# Reading a nanobody interface on bacterial ketosteroid isomerase

The target is ketosteroid isomerase from bacteria, an enzyme that shifts a double bond within steroid molecules. The binder is a nanobody, a single antibody domain that reaches its target mainly through three loops: CDR1, CDR2 and CDR3.

Target sequence: MRPMDQQTGIAENKQVVLDFYAAGERGDMDSCLALLADDVTWTNIGTTRFSGTYAGKQAVVEQLLGPLFGLLKEGIASTLESLVAEGDMVVALTRGRAETLDGRPYNNSYCQVMRIRNGQIAAVREYFDTALTNDVFGPG

Starting nanobody sequence: EVQLVESGGGLVQAGGSLRLFCAASGFGFIGSLMAWLRQAPGKRREWVALILNERQIYYADSVKDRFTISRDNAKNTVSLQMNSLKPEDTAIYFCARLPLFAPALWGQGTQVTVSS

Predicted starting complex, target first:
């Protein structure tokens, strides 16, 4: 049986991730970005043109978020399907819907493994269909 | 009704300055991530500047130190001061509200033409 304070911490960690998605979806980007630690790392798996680690909140915004809207018509609309958590880790399973500027669909599936620290997201490792990414955007 | 309306575009000589304005209505402006993007003929749309608040402002490398984004939360406006303009800055400039995980909102754009 797990200790009660570990289970309470898991619920709090899940809520951080729920709040992040809800704020981002409604366009409350002040709240959304405040839930990322200043030293957050964001890692996209694989060898795609988007793969690698973006270190720090500045890099995530400038090198990942900003360029996204140069490639996609409307950005990525995400559906959060489920959360699983253990310790300081929360795993989010999501589906994305997006369209390139020239009308190609880009509907990826994501597994985001998030480390929570002091009520903020400190690390994200993102798993996704890299074959789809390369097919839509080219390998790099 | 949700709207973003750009203004201030025009023709300007290289080395000159221009100030763009974006009037926003119909959504919670405070706390929104606002942006300027641009698209030149035959080129991909590219981001130019992002602003969340006075301390969280971001620029593309190509415009850093020449352009200044600002916002006026009392008037629900976003501005882009463009200095030291170059012919490669010629583009349609779009104001946008950028959520995460939901579709962005876009204005109609305003043309900026920089003659050499």
């Amino acid at each position: 049986m797990r200790p009660m304070d570990q289970q309470t911490g898991i619920a709090e960690n899940k809520q951080v991730v729920l709040d992040f998605y809800a704020a981002g979806e409604r366009g409350d980007m002040d709240s959304c970005l405040a839930l990322l630690a200043d030293d957050v790392t964001w890692t996209n798996i694989g060898t795609t043109r988007f793969s690698g680690t973006y270190a720090g909140k500045q890099a995530v915004v400038e090198q990942l978020l900003g360029p996204l809207f140069g490639l996609l018509k409307e950005g990525i609309a995400s559906t959060l399907e489920s959360l699983v958590a253990e310790g300081d880790m929360v795993v989010a399973l999501t589906r994305g819907r997006a369209e390139t500027l020239d009308g190609r669909p880009y509907n990826n599936s994501y597994c985001q493994v998030m480390r929570i620290r002091n009520g903020q997201i400190a690390a994200v490792r993102e798993y996704f269909d890299t074959a789809l990414t390369n097919d839509v955007f080219g390998p790099g | 009704e949700v709207q973003l309306v750009e203004s201030g575009g025009g023709l300007v000589q290289a080395g000159g300055s221009l100030r763009l304005f974006c009037a926003a209505s119909g959504f919670g402006f405070i706390g929104s991530l606002m942006a300027w993007l641009r698209q030149a003929p035959g080129k991909r749309r590219e981001w130019v500047a992002l602003i969340l608040n006075e301390r969280q402002i971001y620029y593309a490398d190509s415009v850093k130190d020449r352009f200044t984004i600002s916002r006026d939360n009392a008037k629900n406006t976003v501005s882009l001061q463009m200095n030291s303009l170059k012919p490669e800055d010629t583009a349609i400039y779009f104001c946008a509200r950028l959520p995460l995980f939901a579709p962005a909102l876009w204005g109609q754009g305003t043309q900026v033409t920089v003659s050499s």

Residues are numbered sequentially along each chain as shown.

The site on the target was built mostly from two helical stretches, with nearby loops and a strand at the edge. Greasy residues such as Phe20, Met29, Leu65 and Phe69 lay among acidic ones, including Glu25, Asp30, Glu62 and Glu74. In the starting model, the nanobody's CDR3 covered much of the greasy surface, CDR1 and CDR2 met the region around Met29 and Asp30, and framework residues Leu37, Arg45 and Trp47 touched the second helix and the loop after it.

Everything here is computed: a model predicted the structures and also decided which designs looked better, and no laboratory assay was involved. Each candidate was compared with the parent, the best design up to that point.

## 1. S32A + L100I

This candidate carried S32A in CDR1 and L100I in CDR3. Its predicted binding was far weaker, so the parent stayed unchanged. In the parent, binder Leu100 sat against target Phe20, Gly24, Met29 and Cys32, and its backbone hydrogen-bonded with that of Gly24. Binder Ser32 only grazed Gly27. The model could not place the new version reliably, so its contacts cannot be read. Ile100 is as greasy as leucine but differently branched, which may have suited this crowded spot less well.

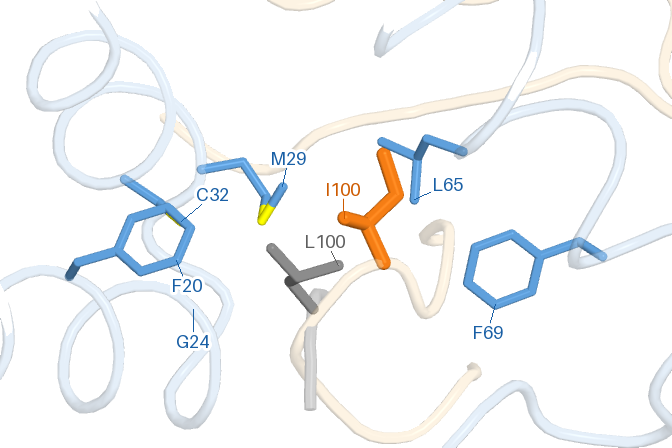
Binder mutation L100I laid onto the earlier design's pose, with the old side chain in gray, the new one in orange and target residues including Phe20, Met29 and Cys32 in blue. Only one of the repeated predictions is pictured each time, with dashes for its possible hydrogen bonds; only those that persist from model to model count as bonds in the text.

## 2. F29I + A104N

Here F29I in CDR1 was combined with A104N in CDR3. The pair was computed to be strongly unfavorable, and the parent was kept. Binder Phe29 had no steady contact with the target. Binder Ala104 rested on target Phe69, and its backbone paired with that of Glu74. No dependable placement came out for the mutant. Asparagine is larger and more polar than alanine, a plausible mismatch beside Phe69, but the two mutations cannot be separated.

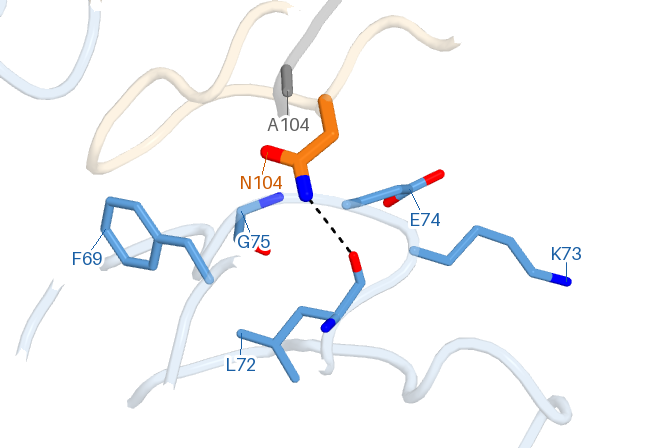
Binder mutation A104N, shown with target residues Phe69, Leu72, Lys73, Glu74 and Gly75.

## 3. L52V + P99A

The candidate joined L52V in CDR2 to P99A in CDR3. Predicted binding was far stronger, and both mutations were carried into the new parent. Binder Val52 kept leucine's contacts with target Met29 and Asp30, while Ala99, like Pro99, made only light contacts. Nearby, binder Asn53 gained a hydrogen bond to Asp30, but Leu100 lost its backbone bond with Gly24. The shorter valine evidently still filled its place, yet these mixed changes do not explain so large a gain.

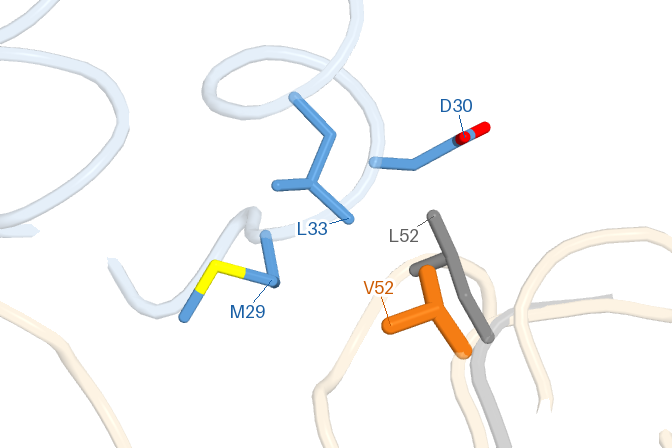
Binder mutation L52V, shown with target residues Met29, Asp30 and Leu33.

## 4. L33D + L98I

Built on the new parent, this candidate changed CDR1 with L33D and CDR3 with L98I. The modelled interface deteriorated badly, and neither mutation was kept. Both Leu33 and its aspartate replacement lay against target Met29, but the whole binder shifted. Ile98 moved from target Phe69 to Met29, and binder Gly31 lost its backbone bonds with Met29 and Asp30. New contacts, including a hydrogen bond from binder Gln56 to Asp30, did not make up the difference. A likely factor is the negative charge placed beside greasy Met29 and close to acidic Asp30.

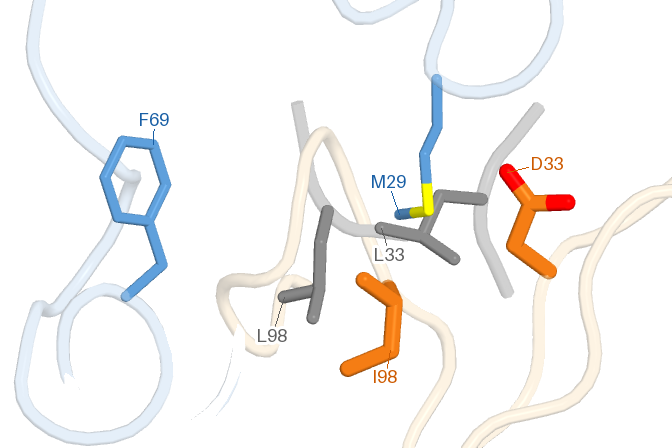
Binder mutations L33D and L98I, shown with target residues Met29 and Phe69.

## 5. Y58W + A102T

This candidate paired Y58W in CDR2 with A102T in CDR3. It was predicted to strengthen binding by a clear margin, and both mutations joined the parent. Binder Tyr58 had rested on target Gln58, Val61 and Glu62. Trp58 kept to Val61 and Glu62, reached Leu33 as well, and formed a hydrogen bond to Gln58. Binder Thr102 touched Glu25 just as Ala102 had. Tryptophan's larger aromatic surface and its ability to hydrogen-bond offer a reasonable explanation, though threonine's share is unknown.

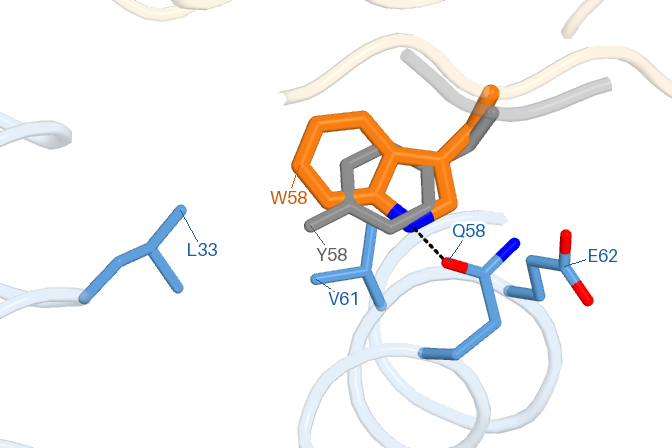
Binder mutation Y58W, shown with target residues Leu33, Gln58, Val61 and Glu62.

## 6. G31H + L33V

Two CDR1 mutations, G31H and L33V, were made together. Predicted binding was far weaker, and the parent stood. Binder Gly31 had formed backbone hydrogen bonds with target Met29 and Asp30, while Leu33 sat against Met29. The model lost confidence in the mutant's position, leaving no new contacts to interpret. Histidine adds a sizeable ring where glycine has no side chain, so crowding is a fair suspicion, but the shorter Val33 may also have contributed.

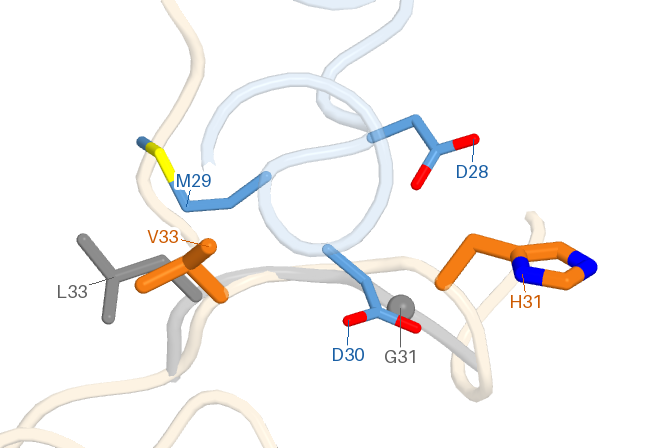
Binder mutations G31H and L33V laid onto the earlier design's pose, with target residues Asp28, Met29 and Asp30.

## 7. V52I + P103M

V52I in CDR2 was tested with P103M in CDR3. Predicted binding was essentially unchanged, so the parent was retained. Binder Ile52 held valine's contacts with target Met29 and Asp30 and added Leu33. Met103 stayed against Glu74 and Ala77, as Pro103 had, while binder Leu100 lost its contact with Cys32. The simplest inference is that one greasy side chain stood in for another at both positions, although opposing effects could also have cancelled.

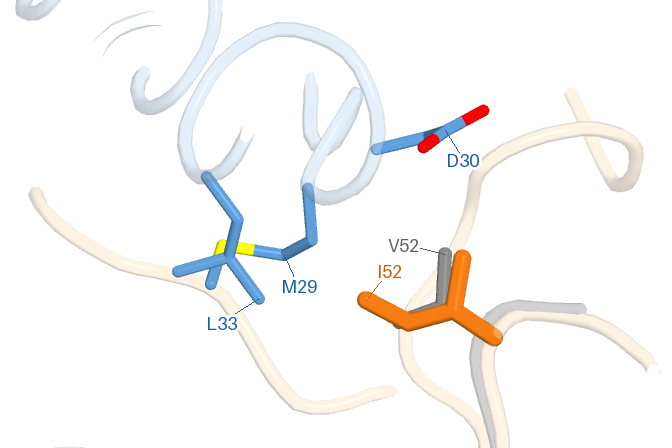
Binder mutation V52I, shown with target residues Met29, Asp30 and Leu33.

## 8. G31L + F101I

This candidate combined G31L in CDR1 with F101I in CDR3. The result was computed to be highly unfavorable, and the parent remained in place. Binder Phe101 had been a broad anchor, lying against target Phe20, Tyr21, Gly24, Glu25 and Ser78 and sharing a backbone bond with Ser78. Gly31 had its own backbone bonds with Met29 and Asp30. With both changed, the predicted placement became unreliable. Isoleucine lacks phenylalanine's flat aromatic ring, and leucine adds bulk at a glycine position; either could have hurt.

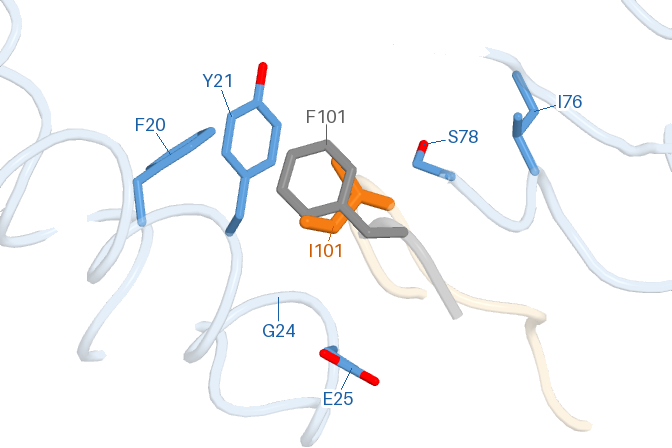
Binder mutation F101I, shown with target residues including Phe20, Tyr21, Glu25 and Ser78.

## 9. S32I + F101M

S32I in CDR1 accompanied F101M in CDR3. The pair was predicted to weaken binding severely and was not carried forward. Binder Met101 still covered the target residues that Phe101 had touched, but the backbone bond with Ser78 disappeared. Elsewhere, the side chain of binder Arg45 lost its hydrogen bond to the backbone of Lys73, and Leu100 lost Phe20. Methionine is greasy but not aromatic, which may have made it a poorer anchor. Ile32 only brushed the target, so its part is unclear.

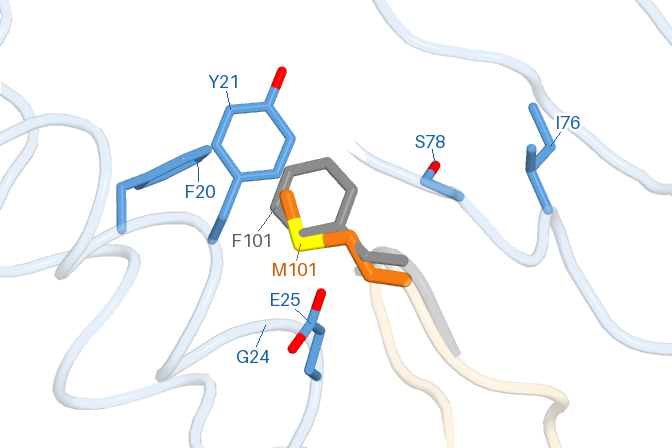
Binder mutation F101M, shown with target residues including Phe20, Tyr21, Glu25 and Ser78.

## 10. L33M + F101L

The next pair was L33M in CDR1 and F101L in CDR3. Predicted binding was weaker, by a plain rather than a drastic margin, and the parent was kept. Binder Met33 still rested on target Met29. Leu101 preserved the backbone bond with Ser78 and most of phenylalanine's contacts, but no longer touched Phe20. Losing an aromatic ring beside that aromatic residue is a sensible partial explanation, with the effect of L33M left open.

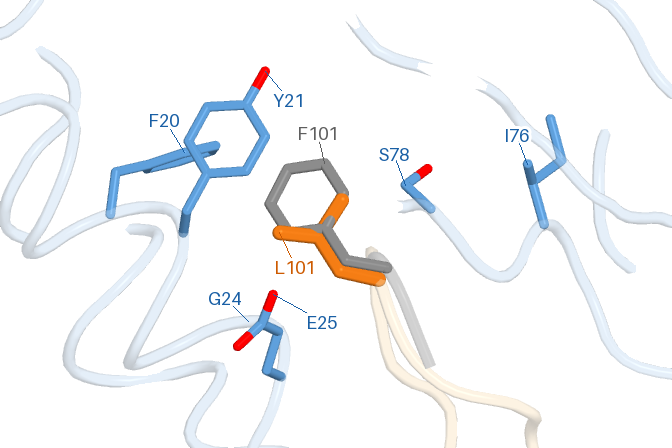
Binder mutation F101L, shown with target residues including Phe20, Tyr21, Glu25 and Ser78.

## 11. N53Q + T102S

N53Q in CDR2 and T102S in CDR3 both swapped one polar residue for another. The modelled interface deteriorated, and the parent held its place. Yet the visible contacts looked richer. Binder Gln53 hydrogen-bonded to target Asp30, which Asn53 had only skimmed in the parent, and the side chain of Ser102 bonded to the backbone of Glu25 while still touching that residue. The contacts do not explain the loss, a reminder that an added hydrogen bond need not mean stronger predicted binding.

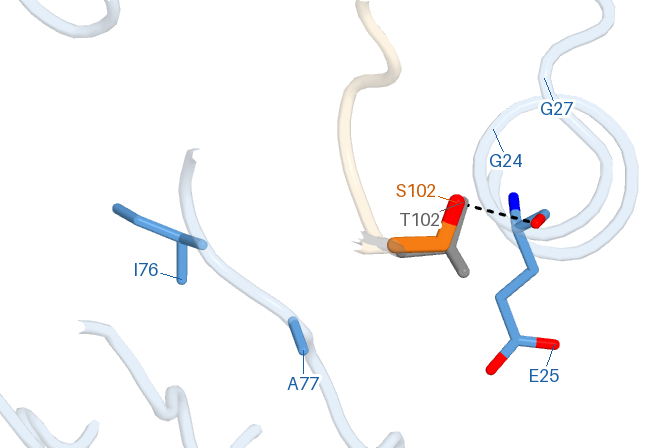
Binder mutation T102S, shown with target residues Gly24, Glu25, Gly27, Ile76 and Ala77.

## 12. L100Y + A104F

In CDR3, L100Y and A104F introduced two aromatic side chains at once. Predicted binding was far weaker, and the parent was left as it was. Binder Leu100 had nestled among target Phe20, Met29, Cys32 and Leu65. Tyr100 kept only Phe20 from that group, turning to Trp42 and Phe69. Phe104 retained the backbone bond with Glu74 and added Phe69 and Gly75. Meanwhile binder Leu37 lost Phe69, and the side chain of Arg45 lost hydrogen bonds to the backbones of Phe69 and Leu72. The added bulk probably disturbed the framework's fit.

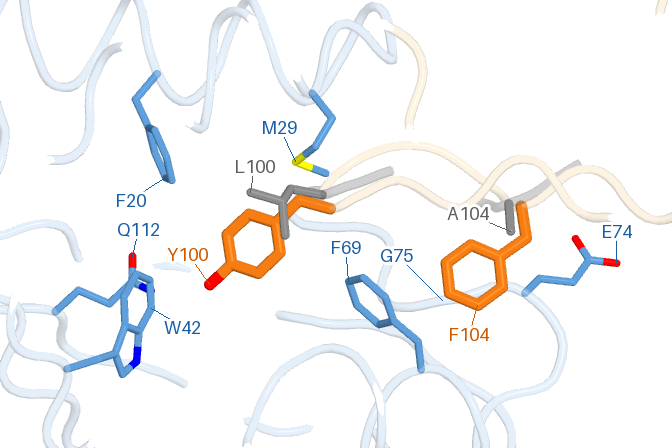
Binder mutations L100Y and A104F, shown with target residues including Phe20, Met29, Trp42, Phe69 and Glu74.

## 13. G31L + F101L

G31L in CDR1 was joined with F101L in CDR3. Predicted binding fell sharply, and the parent did not change. No trustworthy pose emerged, so the fate of Gly31's backbone bonds with target Met29 and Asp30, and of Phe101's broad contacts, is unknown. There is a useful comparison, however: F101L with L33M had kept a readable pose and a smaller predicted loss. That points to G31L as a likely source of the added damage, perhaps through bulk, without proving it.

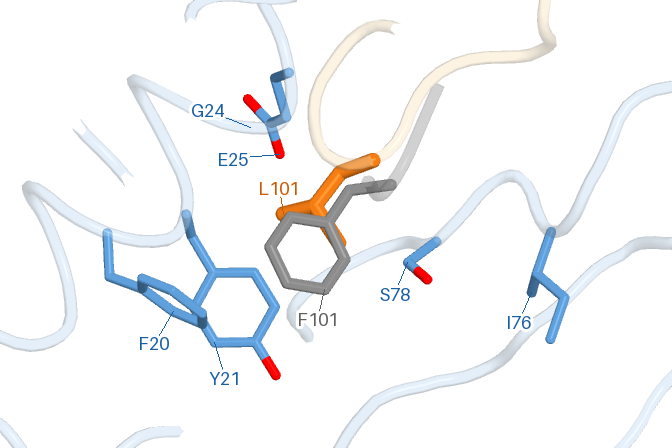
Binder mutation F101L laid onto the earlier design's pose, with target residues including Phe20, Tyr21, Glu25 and Ser78.

## 14. S32G + T102I

This candidate brought together S32G in CDR1 and T102I in CDR3. It was computed to be far less favorable than the parent, which was retained. The direct contacts hardly moved: Gly32 skimmed target Gly27 and Met29 as serine had, and Ile102 still lay against Glu25. Farther away, binder Leu37 lost Phe69 and Pro103 lost Ala77. Replacing polar threonine with a greasier side chain beside charged Glu25 may have been unhelpful, but the contacts account for little of the large loss.

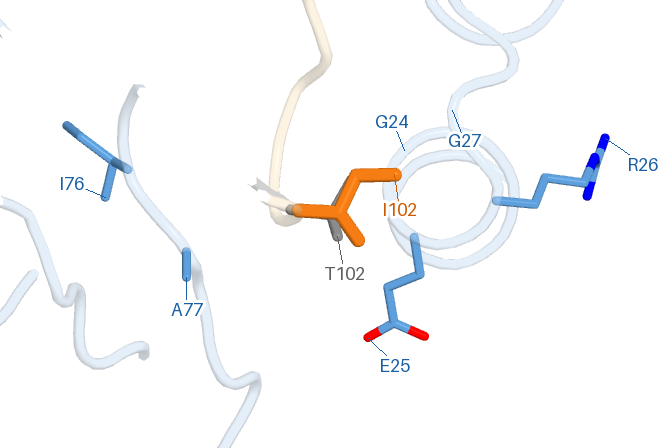
Binder mutation T102I, shown with target residues including Glu25, Arg26, Ile76 and Ala77.

## 15. S32L + T102L

S32L in CDR1 and T102L in CDR3 each put leucine in place of a small polar residue. The modelled interface deteriorated greatly, and the parent stayed. Binder Leu102 kept Glu25 and extended to target Arg26, while Leu32 made only slight contact with Gly27. Binder Leu33 gained Phe69, but Leu37 lost it, and the side chain of Arg45 lost hydrogen bonds to the backbones of Phe69 and Lys73. Greasy leucine beside two charged target residues seems a poor match, though Leu32 may share the blame.

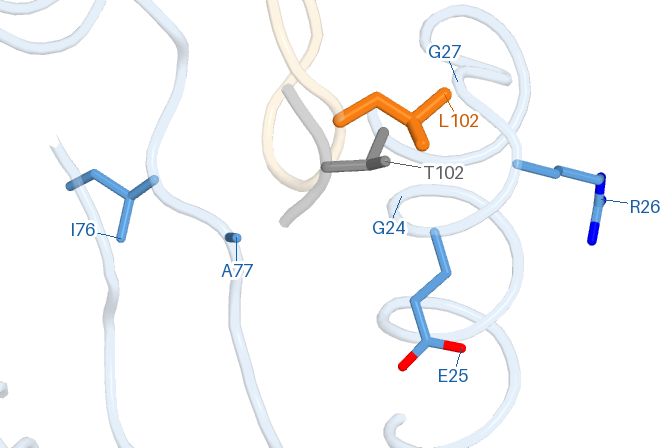
Binder mutation T102L, shown with target residues including Glu25, Arg26, Ile76 and Ala77.

## 16. L33N + L100F

L33N in CDR1 met L100F in CDR3. Predicted binding was far weaker, and neither change entered the parent. Before mutation, binder Leu33 sat against target Met29, while Leu100 occupied the greasy patch of Phe20, Met29, Cys32 and Leu65. The mutant's position could not be predicted with confidence. Polar asparagine suits Met29 less well than leucine does, and phenylalanine is bulkier than the leucine it replaced, so either mutation is a plausible cause.

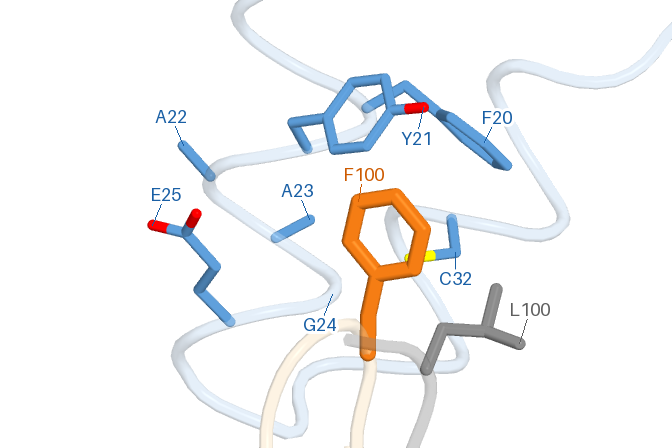
Binder mutation L100F laid onto the earlier design's pose, with target residues including Phe20, Tyr21, Gly24 and Cys32.

## 17. L100R + T102S

Two CDR3 mutations, L100R and T102S, were combined here. They were predicted to weaken binding severely, leaving the parent in place. Binder Arg100 formed a salt bridge with target Glu126 but gave up leucine's contacts with Phe20, Met29, Cys32 and Leu65. Ser102 kept Glu25 and gained a backbone bond with Ile76. Binder Leu37 lost Phe69, and the side chain of Arg45 lost its bonds to the backbones of Phe69 and Lys73. One new charge pair apparently did not repay the loss of greasy contact.

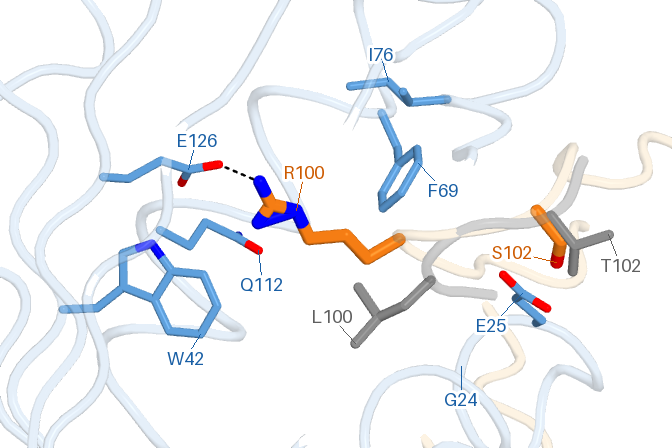
Binder mutations L100R and T102S, shown with target residues including Glu25, Phe69, Ile76 and Glu126.

## 18. L33I + W58L

This candidate carried L33I in CDR1 and W58L in CDR2. Predicted binding was far weaker, and the parent was unchanged. Binder Trp58 had touched target Leu33, Val61 and Glu62 and hydrogen-bonded to Gln58; binder Leu33 had rested on Met29. The model gave no reliable placement for the mutant. Leucine's side chain has neither an aromatic ring nor a hydrogen-bonding group, so it could not replace all that tryptophan offered, though L33I may also have mattered.

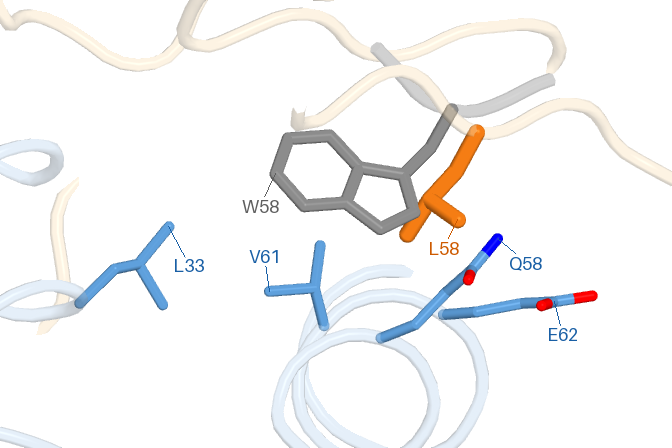
Binder mutation W58L, shown with target residues Leu33, Gln58, Val61 and Glu62.

## The best design and what this target wants

The best design was the parent formed by L52V + P99A and then Y58W + A102T. Its predicted binding was far stronger than that of the starting nanobody, and its modelled pose was confident.

Final nanobody sequence: EVQLVESGGGLVQAGGSLRLFCAASGFGFIGSLMAWLRQAPGKRREWVALIVNERQIWYADSVKDRFTISRDNAKNTVSLQMNSLKPEDTAIYFCARLALFTPALWGQGTQVTVSS

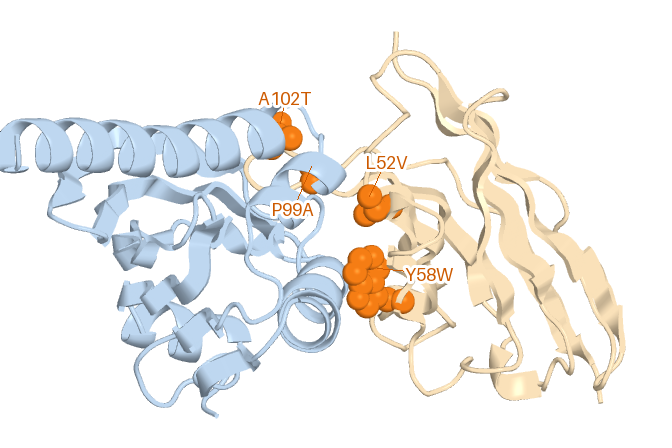
The whole final complex, with the target in pale blue, the binder in pale orange and the side chains that differ from the start as orange spheres.

The predictions favored a greasy CDR3 core. Binder Leu100 belonged among target Phe20, Met29, Cys32 and Leu65; isoleucine, tyrosine, phenylalanine and arginine all appeared in much weaker candidates. Next to it, Phe101 was the preferred aromatic anchor near Phe20, Tyr21 and Glu25. Leucine, methionine and isoleucine there all came with predicted losses, though always alongside another mutation.

In CDR2, position 52 called for a compact greasy side chain against Met29: valine was part of a large gain, and isoleucine was part of a neutral pair. Position 58 favored tryptophan, which combined aromatic contact with a hydrogen bond to Gln58.

CDR1 left little room for change. Glycine at position 31 kept its backbone bonds with Met29 and Asp30, and bulky replacements are best avoided. Leucine at 33 was the safest choice beside Met29, since every alternative came with a predicted loss. Serine at 32 also seemed worth keeping, although its faint contacts do not show why.

At position 102, beside Glu25, threonine was the best supported choice; serine and larger greasy residues appeared only in weaker candidates. Alanine at 104 was preferable to the larger asparagine or phenylalanine, while proline and methionine at 103 looked interchangeable. The framework also deserved protection, especially Leu37 against Phe69 and the Arg45 side chain bonded to the nearby target backbone, because several poor candidates lost those contacts.

Because every candidate changed two positions, these preferences are inferences about pairs, not proof about single residues. The broad pattern the predictions favored was greasy and aromatic side chains over the target's greasy patch, small residues where the backbones meet, and no charge or extra bulk forced into the core.